Student: The target is a bacterial dinitrogenase iron-molybdenum cofactor biosynthesis protein: MSRKILIPLFGNEVAPRFDLATDVMLVLVTSKPDKPACWESRIVVLPGPSADELCRLILNEDVQTVVCAGIEDEYFQFLTWKGVTVVDEVMGPVDRVVTALANDALDRGTDFYGPSNVL

The starting antibody Fv is: VH: QVQLVESGPEMRKPGESLKISCKTSGYNFTDANIAWVRQLPGKGLQWMGIIFTNDNSTRYHPSVQGHVTMSTDSSLTTAYLQWSSLKASDTGIYYCARQQVGPDTPPVFDSWGQGTLVTVSS VL: DIQLTQSPDSLAVSLGERATINCKSSQSLYLSLLEEDTLAWYQHKSGQPPKLLFFWASTRNSGVSDRFSGSGSGTDFTLTIDNLQAEDVALYYCQHLGSRSANFGQGTKLEIK

In silico complex, binder last:
Amino acid sequence: MSRKILIPLFGNEVAPRFDLATDVMLVLVTSKPDKPACWESRIVVLPGPSADELCRLILNEDVQTVVCAGIEDEYFQFLTWKGVTVVDEVMGPVDRVVTALANDALDRGTDFYGPSNVL
Amino acid sequence: QVQLVESGPEMRKPGESLKISCKTSGYNFTDANIAWVRQLPGKGLQWMGIIFTNDNSTRYHPSVQGHVTMSTDSSLTTAYLQWSSLKASDTGIYYCARQQVGPDTPPVFDSWGQGTLVTVSS
Amino acid sequence: DIQLTQSPDSLAVSLGERATINCKSSQSLYLSLLEEDTLAWYQHKSGQPPKLLFFWASTRNSGVSDRFSGSGSGTDFTLTIDNLQAEDVALYYCQHLGSRSANFGQGTKLEIK
Repeated sequence: MSRKILIPLFGNEVAPRFDLATDVMLVLVTSKPDKPACWESRIVVLPGPSADELCRLILNEDVQTVVCAGIEDEYFQFLTWKGVTVVDEVMGPVDRVVTALANDALDRGTDFYGPSNVL
Repeated sequence: QVQLVESGPEMRKPGESLKISCKTSGYNFTDANIAWVRQLPGKGLQWMGIIFTNDNSTRYHPSVQGHVTMSTDSSLTTAYLQWSSLKASDTGIYYCARQQVGPDTPPVFDSWGQGTLVTVSS
Repeated sequence: DIQLTQSPDSLAVSLGERATINCKSSQSLYLSLLEEDTLAWYQHKSGQPPKLLFFWASTRNSGVSDRFSGSGSGTDFTLTIDNLQAEDVALYYCQHLGSRSANFGQGTKLEIK
């Protein structure tokens, strides 16, 4: 089973605001029964901050899940109505987020800035 | 034929637990969300919250946050509304409603259960 | 959180006449990505589940009589029932169609005068 995920970025971290991100990570996670999940990613750069353009990219790429920090209700409503899962209030370094995604262990409201000694 | 069939009427005393169900049929369970709407005596319809069936995340109205739990069982295509400790003020009719989702689908509440009467009295 | 206030709380209208029900929201319901006002109207008859009448403020749901119409935008919305029939006696609700919160108005009771 594979999932396509989009993560708005600010540097190496989840973007604080969905509407202000210009860099996004597209992640494809592939999982099989009884095998470790694997993933691949690429960075897409938007011409400038535009939530409308980001929403269009999400739909055009057939993204199933968006992982973000802050998102205004307008975009949350639009994406969820289009069948996109939105995992919001996620904060921290993107590599921590992707690791959690690969292990099917990411929940909304997760703060990855703290110690990583919780497994 | 989309159908939402709710569990039957319930009578309880304050402090007791209760779990009511909303059995769905006629569509792929994860292609739509389930909301719960209640009508308390002498009051209008009140949106209680929604469960997103694709990941089981929930959003609750503040008036019921911490008081109820919404859940699903995808293998049974069933949504649940649950109290750990009922109050007399929970007496009312509880509806489940399906919200369509999809790229070309308006996100309307197009199908409703018949309602479950919950009566809480000493 | 979006609050909806309906007016009147109740009204009585003669058969064949026009009923008008208003809904006012605390915030604009316009969603620019959809270019739609995120408001729905429902009819709720005793002993039945609510019935969807309109979504996007003015888009008629399948099976709803053309005697009904929805109008308005932004914060002010109207449900109109022309040529009132006995079967139209019900409670009527507006609702904000939101993903995190989908509050109803307090309802309007429609009776035959």

Tutor: All structures and binding effects here are computed and would need experiments to confirm them.

Student: Numbering sequentially along the heavy (H:) and light (L:) chains, does H:Pro103Asp + H:Pro107Trp + L:Leu33Lys improve complementarity with the target?

Tutor: No, predicted binding worsens greatly. In CDR-H3, H:Pro103 makes a backbone hydrogen bond to target Lys82 and H:Pro107 touches Trp81. In CDR-L1, L:Leu33 nestles against target Asp52, Cys55, Tyr75 and Phe78. Adding charge there or losing rigid prolines could hurt, but the variant has no reliable pose to show which.

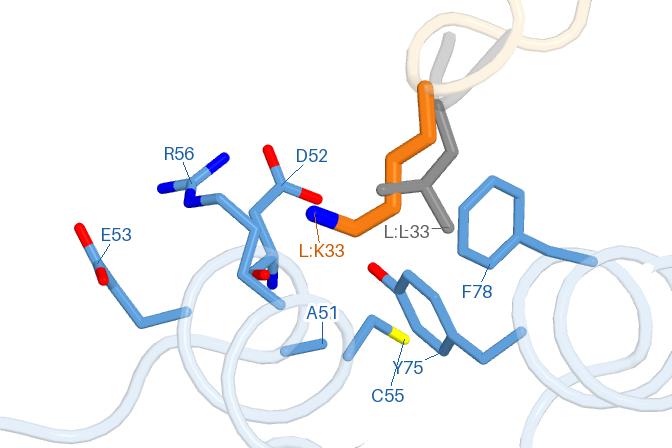
L:Leu33Lys overlaid on the earlier pose near target Asp52, Tyr75 and Phe78, with the old side chain gray, the new orange and target residues blue. In every panel, a dashed line is a polar contact in that particular model; the discussion ignores those that don't recur across predictions.

Student: Does binding get worse or better with H:Gly102Leu + L:Leu31Phe + L:Gly98Ala?

Tutor: Much worse, the prediction says. Originally H:Gly102 bonds backbone to backbone with target Trp81, L:Leu31 contacts Glu74 and Trp81, and L:Gly98 in CDR-L3 grazes Gln77 and Trp81. All three grow, so crowding is plausible, though the new pose is uncertain.

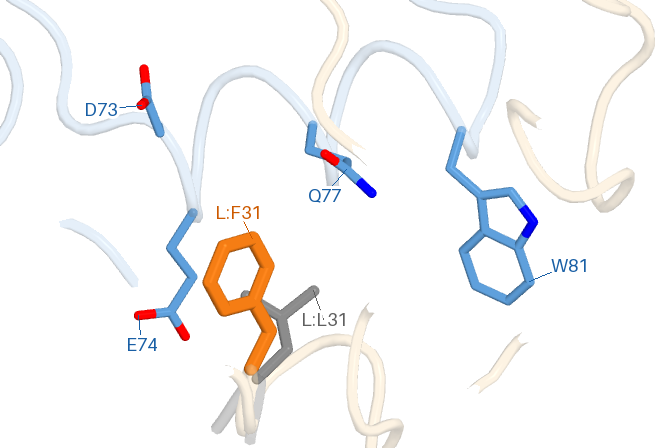
L:Leu31Phe near target Glu74 and Trp81.

Student: How does L:Ser32Gly + L:Leu97Phe + L:Gly98Ile rank against the current lead?

Tutor: Far below it in predicted binding. Glycine lacks the hydroxyl that L:Ser32 can offer in its hydrogen bond to target Glu74. The other substitutions add bulk near target Trp81, which L:Leu97 already touches. No dependable pose separates these effects.

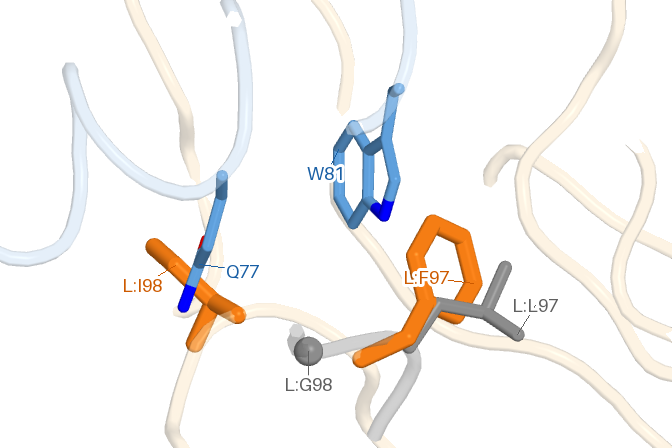
L:Gly98Ile and L:Leu97Phe overlaid on the earlier pose beside target Gln77 and Trp81.

Student: Would H:Gly102Ile + L:Leu34Phe strengthen the grip?

Tutor: No, the predicted grip weakens. L:Leu34 lies against target Phe78 and Trp81. A rigid ring may fit there poorly, or isoleucine may disturb the backbone bond of H:Gly102, but the new contacts cannot be modelled reliably.

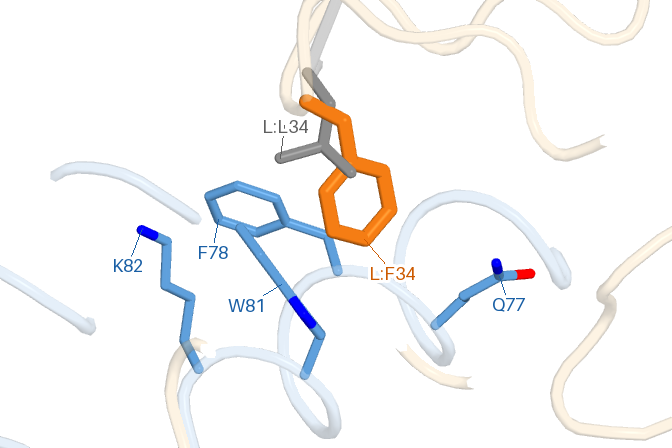
L:Leu34Phe near target Phe78 and Trp81.

Student: Is H:Pro103Arg + L:Leu33Gly + L:Arg100Tyr a better binder than the current lead?

Tutor: No, it is predicted to be far poorer. L:Arg100 forms salt bridges with target Asp73 and Asp88, which tyrosine cannot do. Glycine strips away the nonpolar side chain of L:Leu33, and H:Arg103 could repel target Lys82. With no trustworthy pose, these remain inferences.

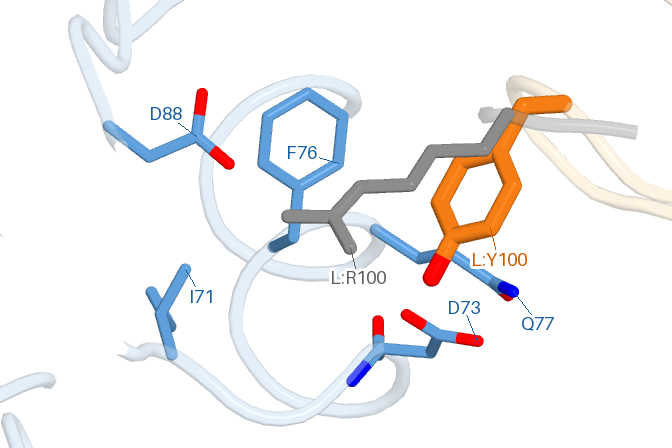
L:Arg100Tyr near target Asp73, Phe76 and Asp88.

Student: Does H:Asn54Asp + L:Leu34Met improve the fit?

Tutor: No, predicted binding is about unchanged. In CDR-H2, aspartate keeps the hydrogen bond of H:Asn54 to target Thr85, while flexible methionine covers target Phe78 and Trp81 as leucine does. Both preserve the old roles, and the starting design remains the lead.

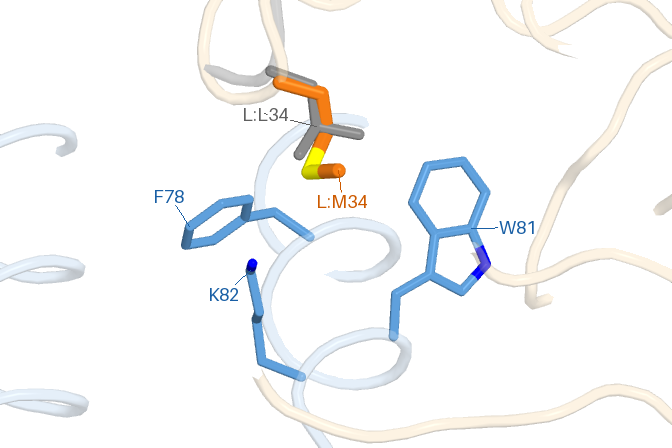
L:Leu34Met beside target Phe78 and Trp81.

Student: Is binding worse or better with L:Leu33Phe + L:Leu97Trp?

Tutor: Far worse, by prediction. The leucines sit against a target helix, L:Leu33 at Tyr75 and Phe78, and L:Leu97 at Trp81. Larger rings may not fit, although no convincing pose emerges to confirm that.

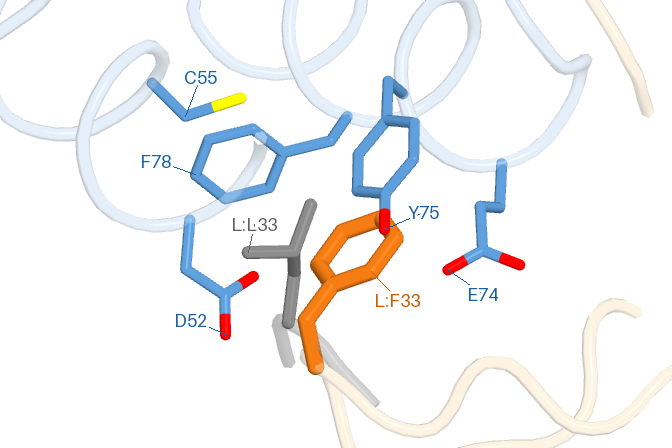
L:Leu33Phe near target Tyr75 and Phe78.

Student: Where does L:Leu31His + L:Leu34Ile rank?

Tutor: Above the current lead in predicted binding, so both substitutions carry forward. L:His31 keeps leucine's contacts with target Glu74 and Trp81, reaches Phe78, and hydrogen-bonds to the Glu74 backbone. L:Ile34 still meets target Phe78 and Trp81. A ring that both packs and bonds is an attractive explanation, but neither substitution appears alone.

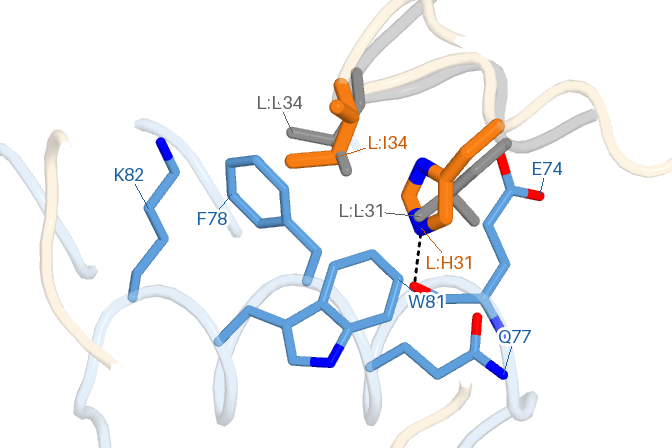
L:Leu31His and L:Leu34Ile beside target Glu74, Phe78 and Trp81.

Student: Would H:Phe52Val + H:Arg59Leu + L:Leu97Asn tighten the hold?

Tutor: No, it is expected to loosen greatly. In the lead, H:Phe52 rests on target Phe76 and Thr80, H:Arg59 forms a salt bridge with Asp88, and L:Leu97 only brushes Trp81. Losing both a ring and a charge from CDR-H2 may be costly, but the resulting pose is unreliable.

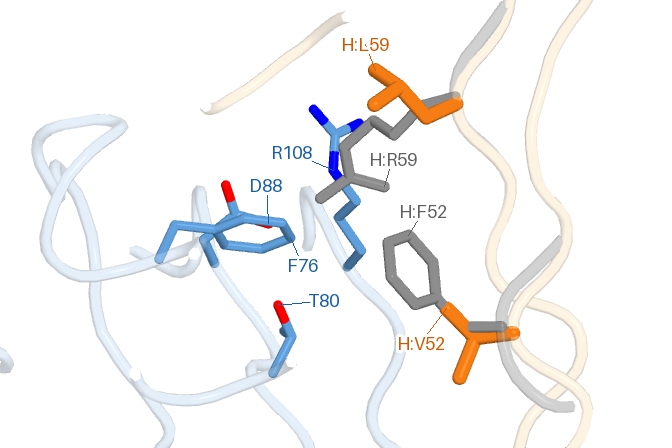
H:Arg59Leu and H:Phe52Val overlaid on the earlier pose near target Phe76, Thr80 and Asp88.

Student: Does H:Arg59Lys + L:Ile34Phe + L:Gly98Ser bind better than the current lead?

Tutor: No, it is a poorer binder in the prediction. Lysine keeps the charge but loses arginine's contacts, including the bridge to target Asp88. L:Phe34 still touches target Phe78 and Trp81, while L:His31 loses Trp81. L:Ser98 gains a hydrogen bond to target Gln77, apparently too little to compensate.

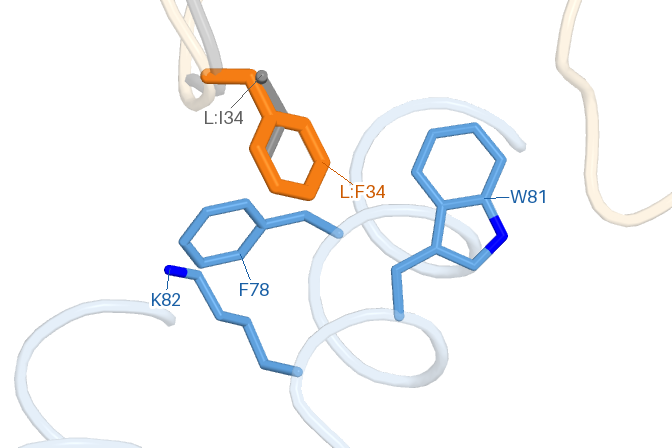
L:Ile34Phe beside target Phe78 and Trp81.

Student: Does H:Thr58Ile + L:His31Phe improve complementarity?

Tutor: No, computed binding worsens. H:58 makes no lasting target contact with either side chain. L:Phe31 keeps histidine's packing and adds target Gln77, but cannot bond to the Glu74 backbone, and L:Ser32 loses its bond to Glu74 too. That suggests polar contacts matter more here than extra packing.

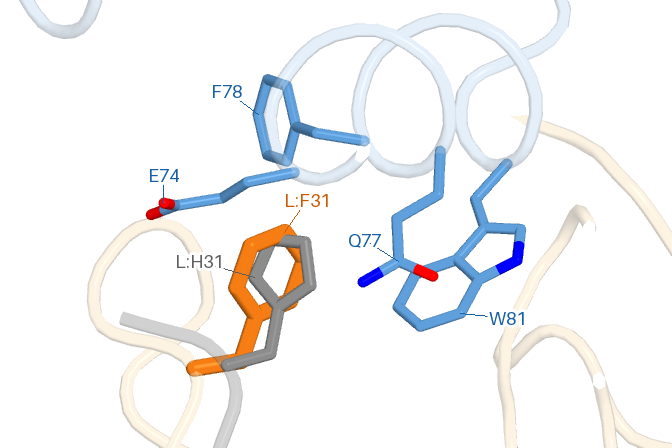
L:His31Phe beside target Glu74, Gln77, Phe78 and Trp81.

Student: Does binding get worse or better with L:Gly98Asp + L:Ser99Tyr?

Tutor: Better, the model predicts, and this becomes the lead. L:Asp98 hydrogen-bonds to target Gln77, despite the nearby negative Asp73. L:Tyr99 trades serine's hydrogen bonds to target Thr80 and Trp81 for packing against both, and makes a backbone bond to Gln77. Elsewhere, H:Asp104 gains a backbone bond with target Trp81, while H:Phe52 leaves Phe76 and Thr80. The credit belongs to the pair.

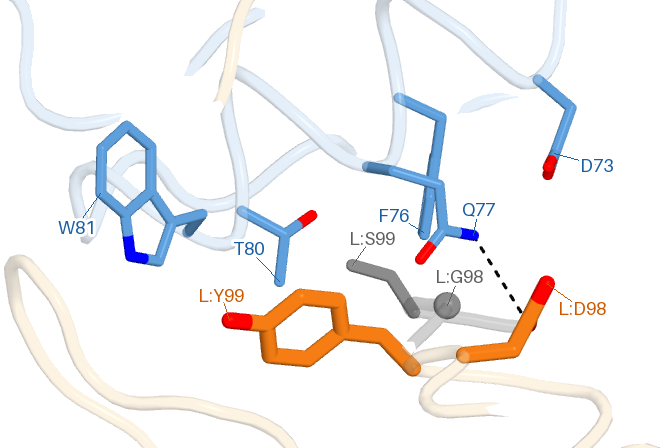
L:Ser99Tyr and L:Gly98Asp near target Asp73, Gln77, Thr80 and Trp81.

Student: How does H:Ser57Pro + L:Asp98Glu rank against that lead?

Tutor: Far below in predicted binding. Proline still touches target Arg108 but loses serine's hydrogen bond to it. The longer L:Glu98 merely skims target Gln77, without bonding. The pose shifts, and H:Asp104 loses its links to target Trp81 and Lys82, so the damage extends beyond the substituted sites.

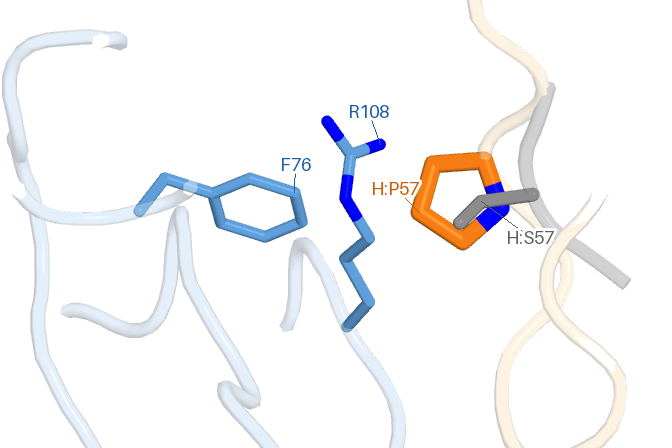
H:Ser57Pro near target Phe76 and Arg108, with the old binder overlaid on the new pose.

Student: Would H:Asp55Leu + H:Pro103Glu + H:Asp104Gly strengthen the grip?

Tutor: Yes, predicted binding strengthens, and all three carry forward. H:Leu55 gives up a salt bridge with target Arg108 to lie against Thr85 on a strand. H:Glu103 exchanges proline's contact with target Gly83 for the Lys82 salt bridge formerly made by H:Asp104. H:Gly104 keeps the backbone bond to target Trp81. The acid may be better placed now, though the individual contributions are unresolved.

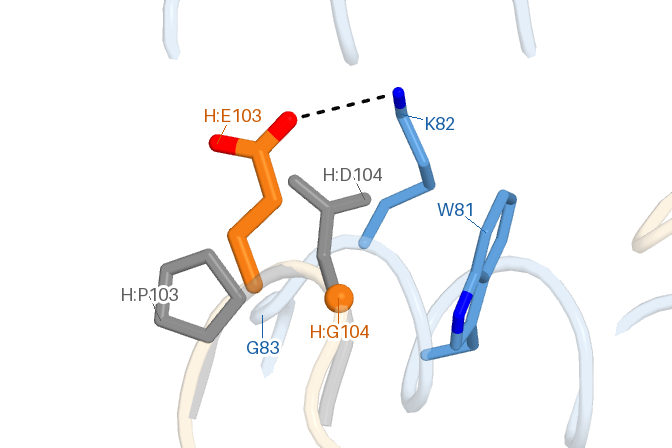
H:Pro103Glu and H:Asp104Gly beside target Trp81, Lys82 and Gly83.

Student: Is H:Gly104Met + H:Thr105Glu a better binder than the current lead?

Tutor: No, it is predicted to be poorer. The backbone bond from H:104 to target Trp81 disappears, as does the faint contact of H:Thr105, and neither new residue engages the target steadily. L:Asp98 and L:Tyr99 also lose their bonds to target Gln77. Perhaps the longer side chains displace the loop.

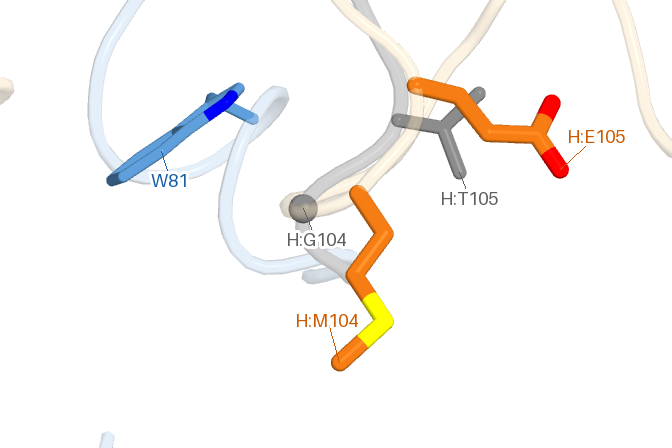
H:Gly104Met and H:Thr105Glu near target Trp81.

Student: Does H:Phe52Tyr + L:Leu33Gln improve the fit?

Tutor: No, modelled binding worsens. H:Tyr52 touches target Arg108 just as phenylalanine does. L:Gln33 gains a hydrogen bond to target Asp52 and keeps Phe78, but loses Glu74 and Tyr75, while L:Ser32 loses its Glu74 bond. This aromatic patch seems to suit leucine better.

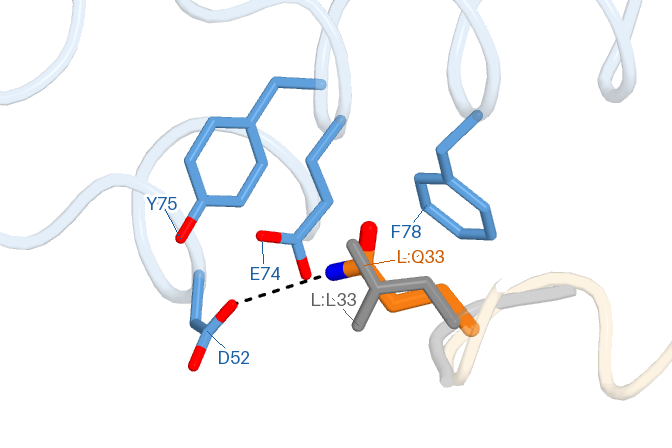
L:Leu33Gln near target Asp52, Glu74, Tyr75 and Phe78.

Student: Is binding worse or better with H:Asn54Asp + H:Thr105Lys?

Tutor: Most likely neither, by prediction, so the lead stays. Aspartate again preserves the bond to target Thr85. H:Lys105 gains a backbone bond to target Trp81, but H:Glu103 loses packing against Lys82 and L:Ile34 leaves Phe78. Gains and losses may cancel.

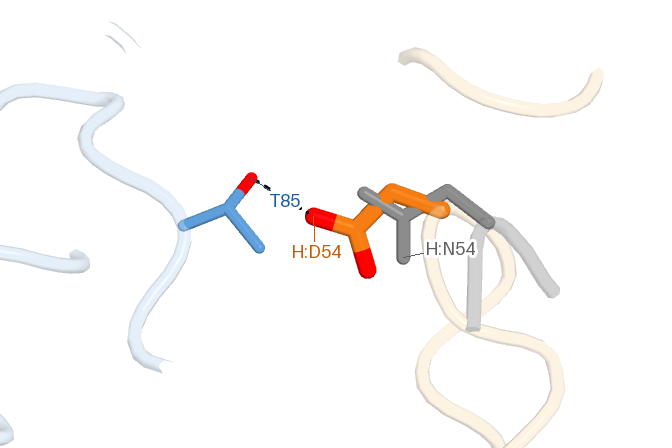
H:Asn54Asp beside target Thr85.

Student: Which design is best overall?

Tutor: The one combining H:Asp55Leu + H:Pro103Glu + H:Asp104Gly + L:Leu31His + L:Leu34Ile + L:Gly98Asp + L:Ser99Tyr. It has a confidently modelled interface and is predicted to bind far better than the start.

Its sequence is: VH: QVQLVESGPEMRKPGESLKISCKTSGYNFTDANIAWVRQLPGKGLQWMGIIFTNLNSTRYHPSVQGHVTMSTDSSLTTAYLQWSSLKASDTGIYYCARQQVGEGTPPVFDSWGQGTLVTVSS VL: DIQLTQSPDSLAVSLGERATINCKSSQSLYHSLIEEDTLAWYQHKSGQPPKLLFFWASTRNSGVSDRFSGSGSGTDFTLTIDNLQAEDVALYYCQHLDYRSANFGQGTKLEIK

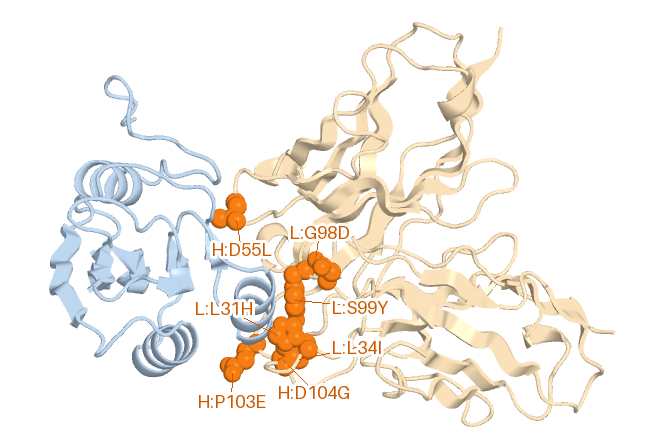
The final complex, with the target pale blue, the binder pale orange and side chains that differ from the start as orange spheres.

Student: What does this target want from a binder?

Tutor: The predictions favor covering its helical stretch from Asp73 to Lys82. Target Tyr75, Phe78 and Trp81 suit aliphatic side chains at L:33 and L:34, with tyrosine at L:99 against Thr80 and Trp81. Polar partners surround that packing: L:His31 and L:Ser32 for target Glu74, the short L:Asp98 for Gln77, L:Arg100 for Asp73 and Asp88, and H:Glu103 for Lys82. H:Gly104 supplies a backbone bond to target Trp81. In CDR-H2, asparagine or aspartate at H:54 and leucine at H:55 meet target Thr85, while H:Ser57 bonds to Arg108.

The predictions argue against phenylalanine at L:31 or L:34, replacing L:Leu33 or L:Leu97, lengthening L:Asp98, and adding bulk at H:102 or H:104. Since every design changes several residues together, these single-position preferences remain inferences.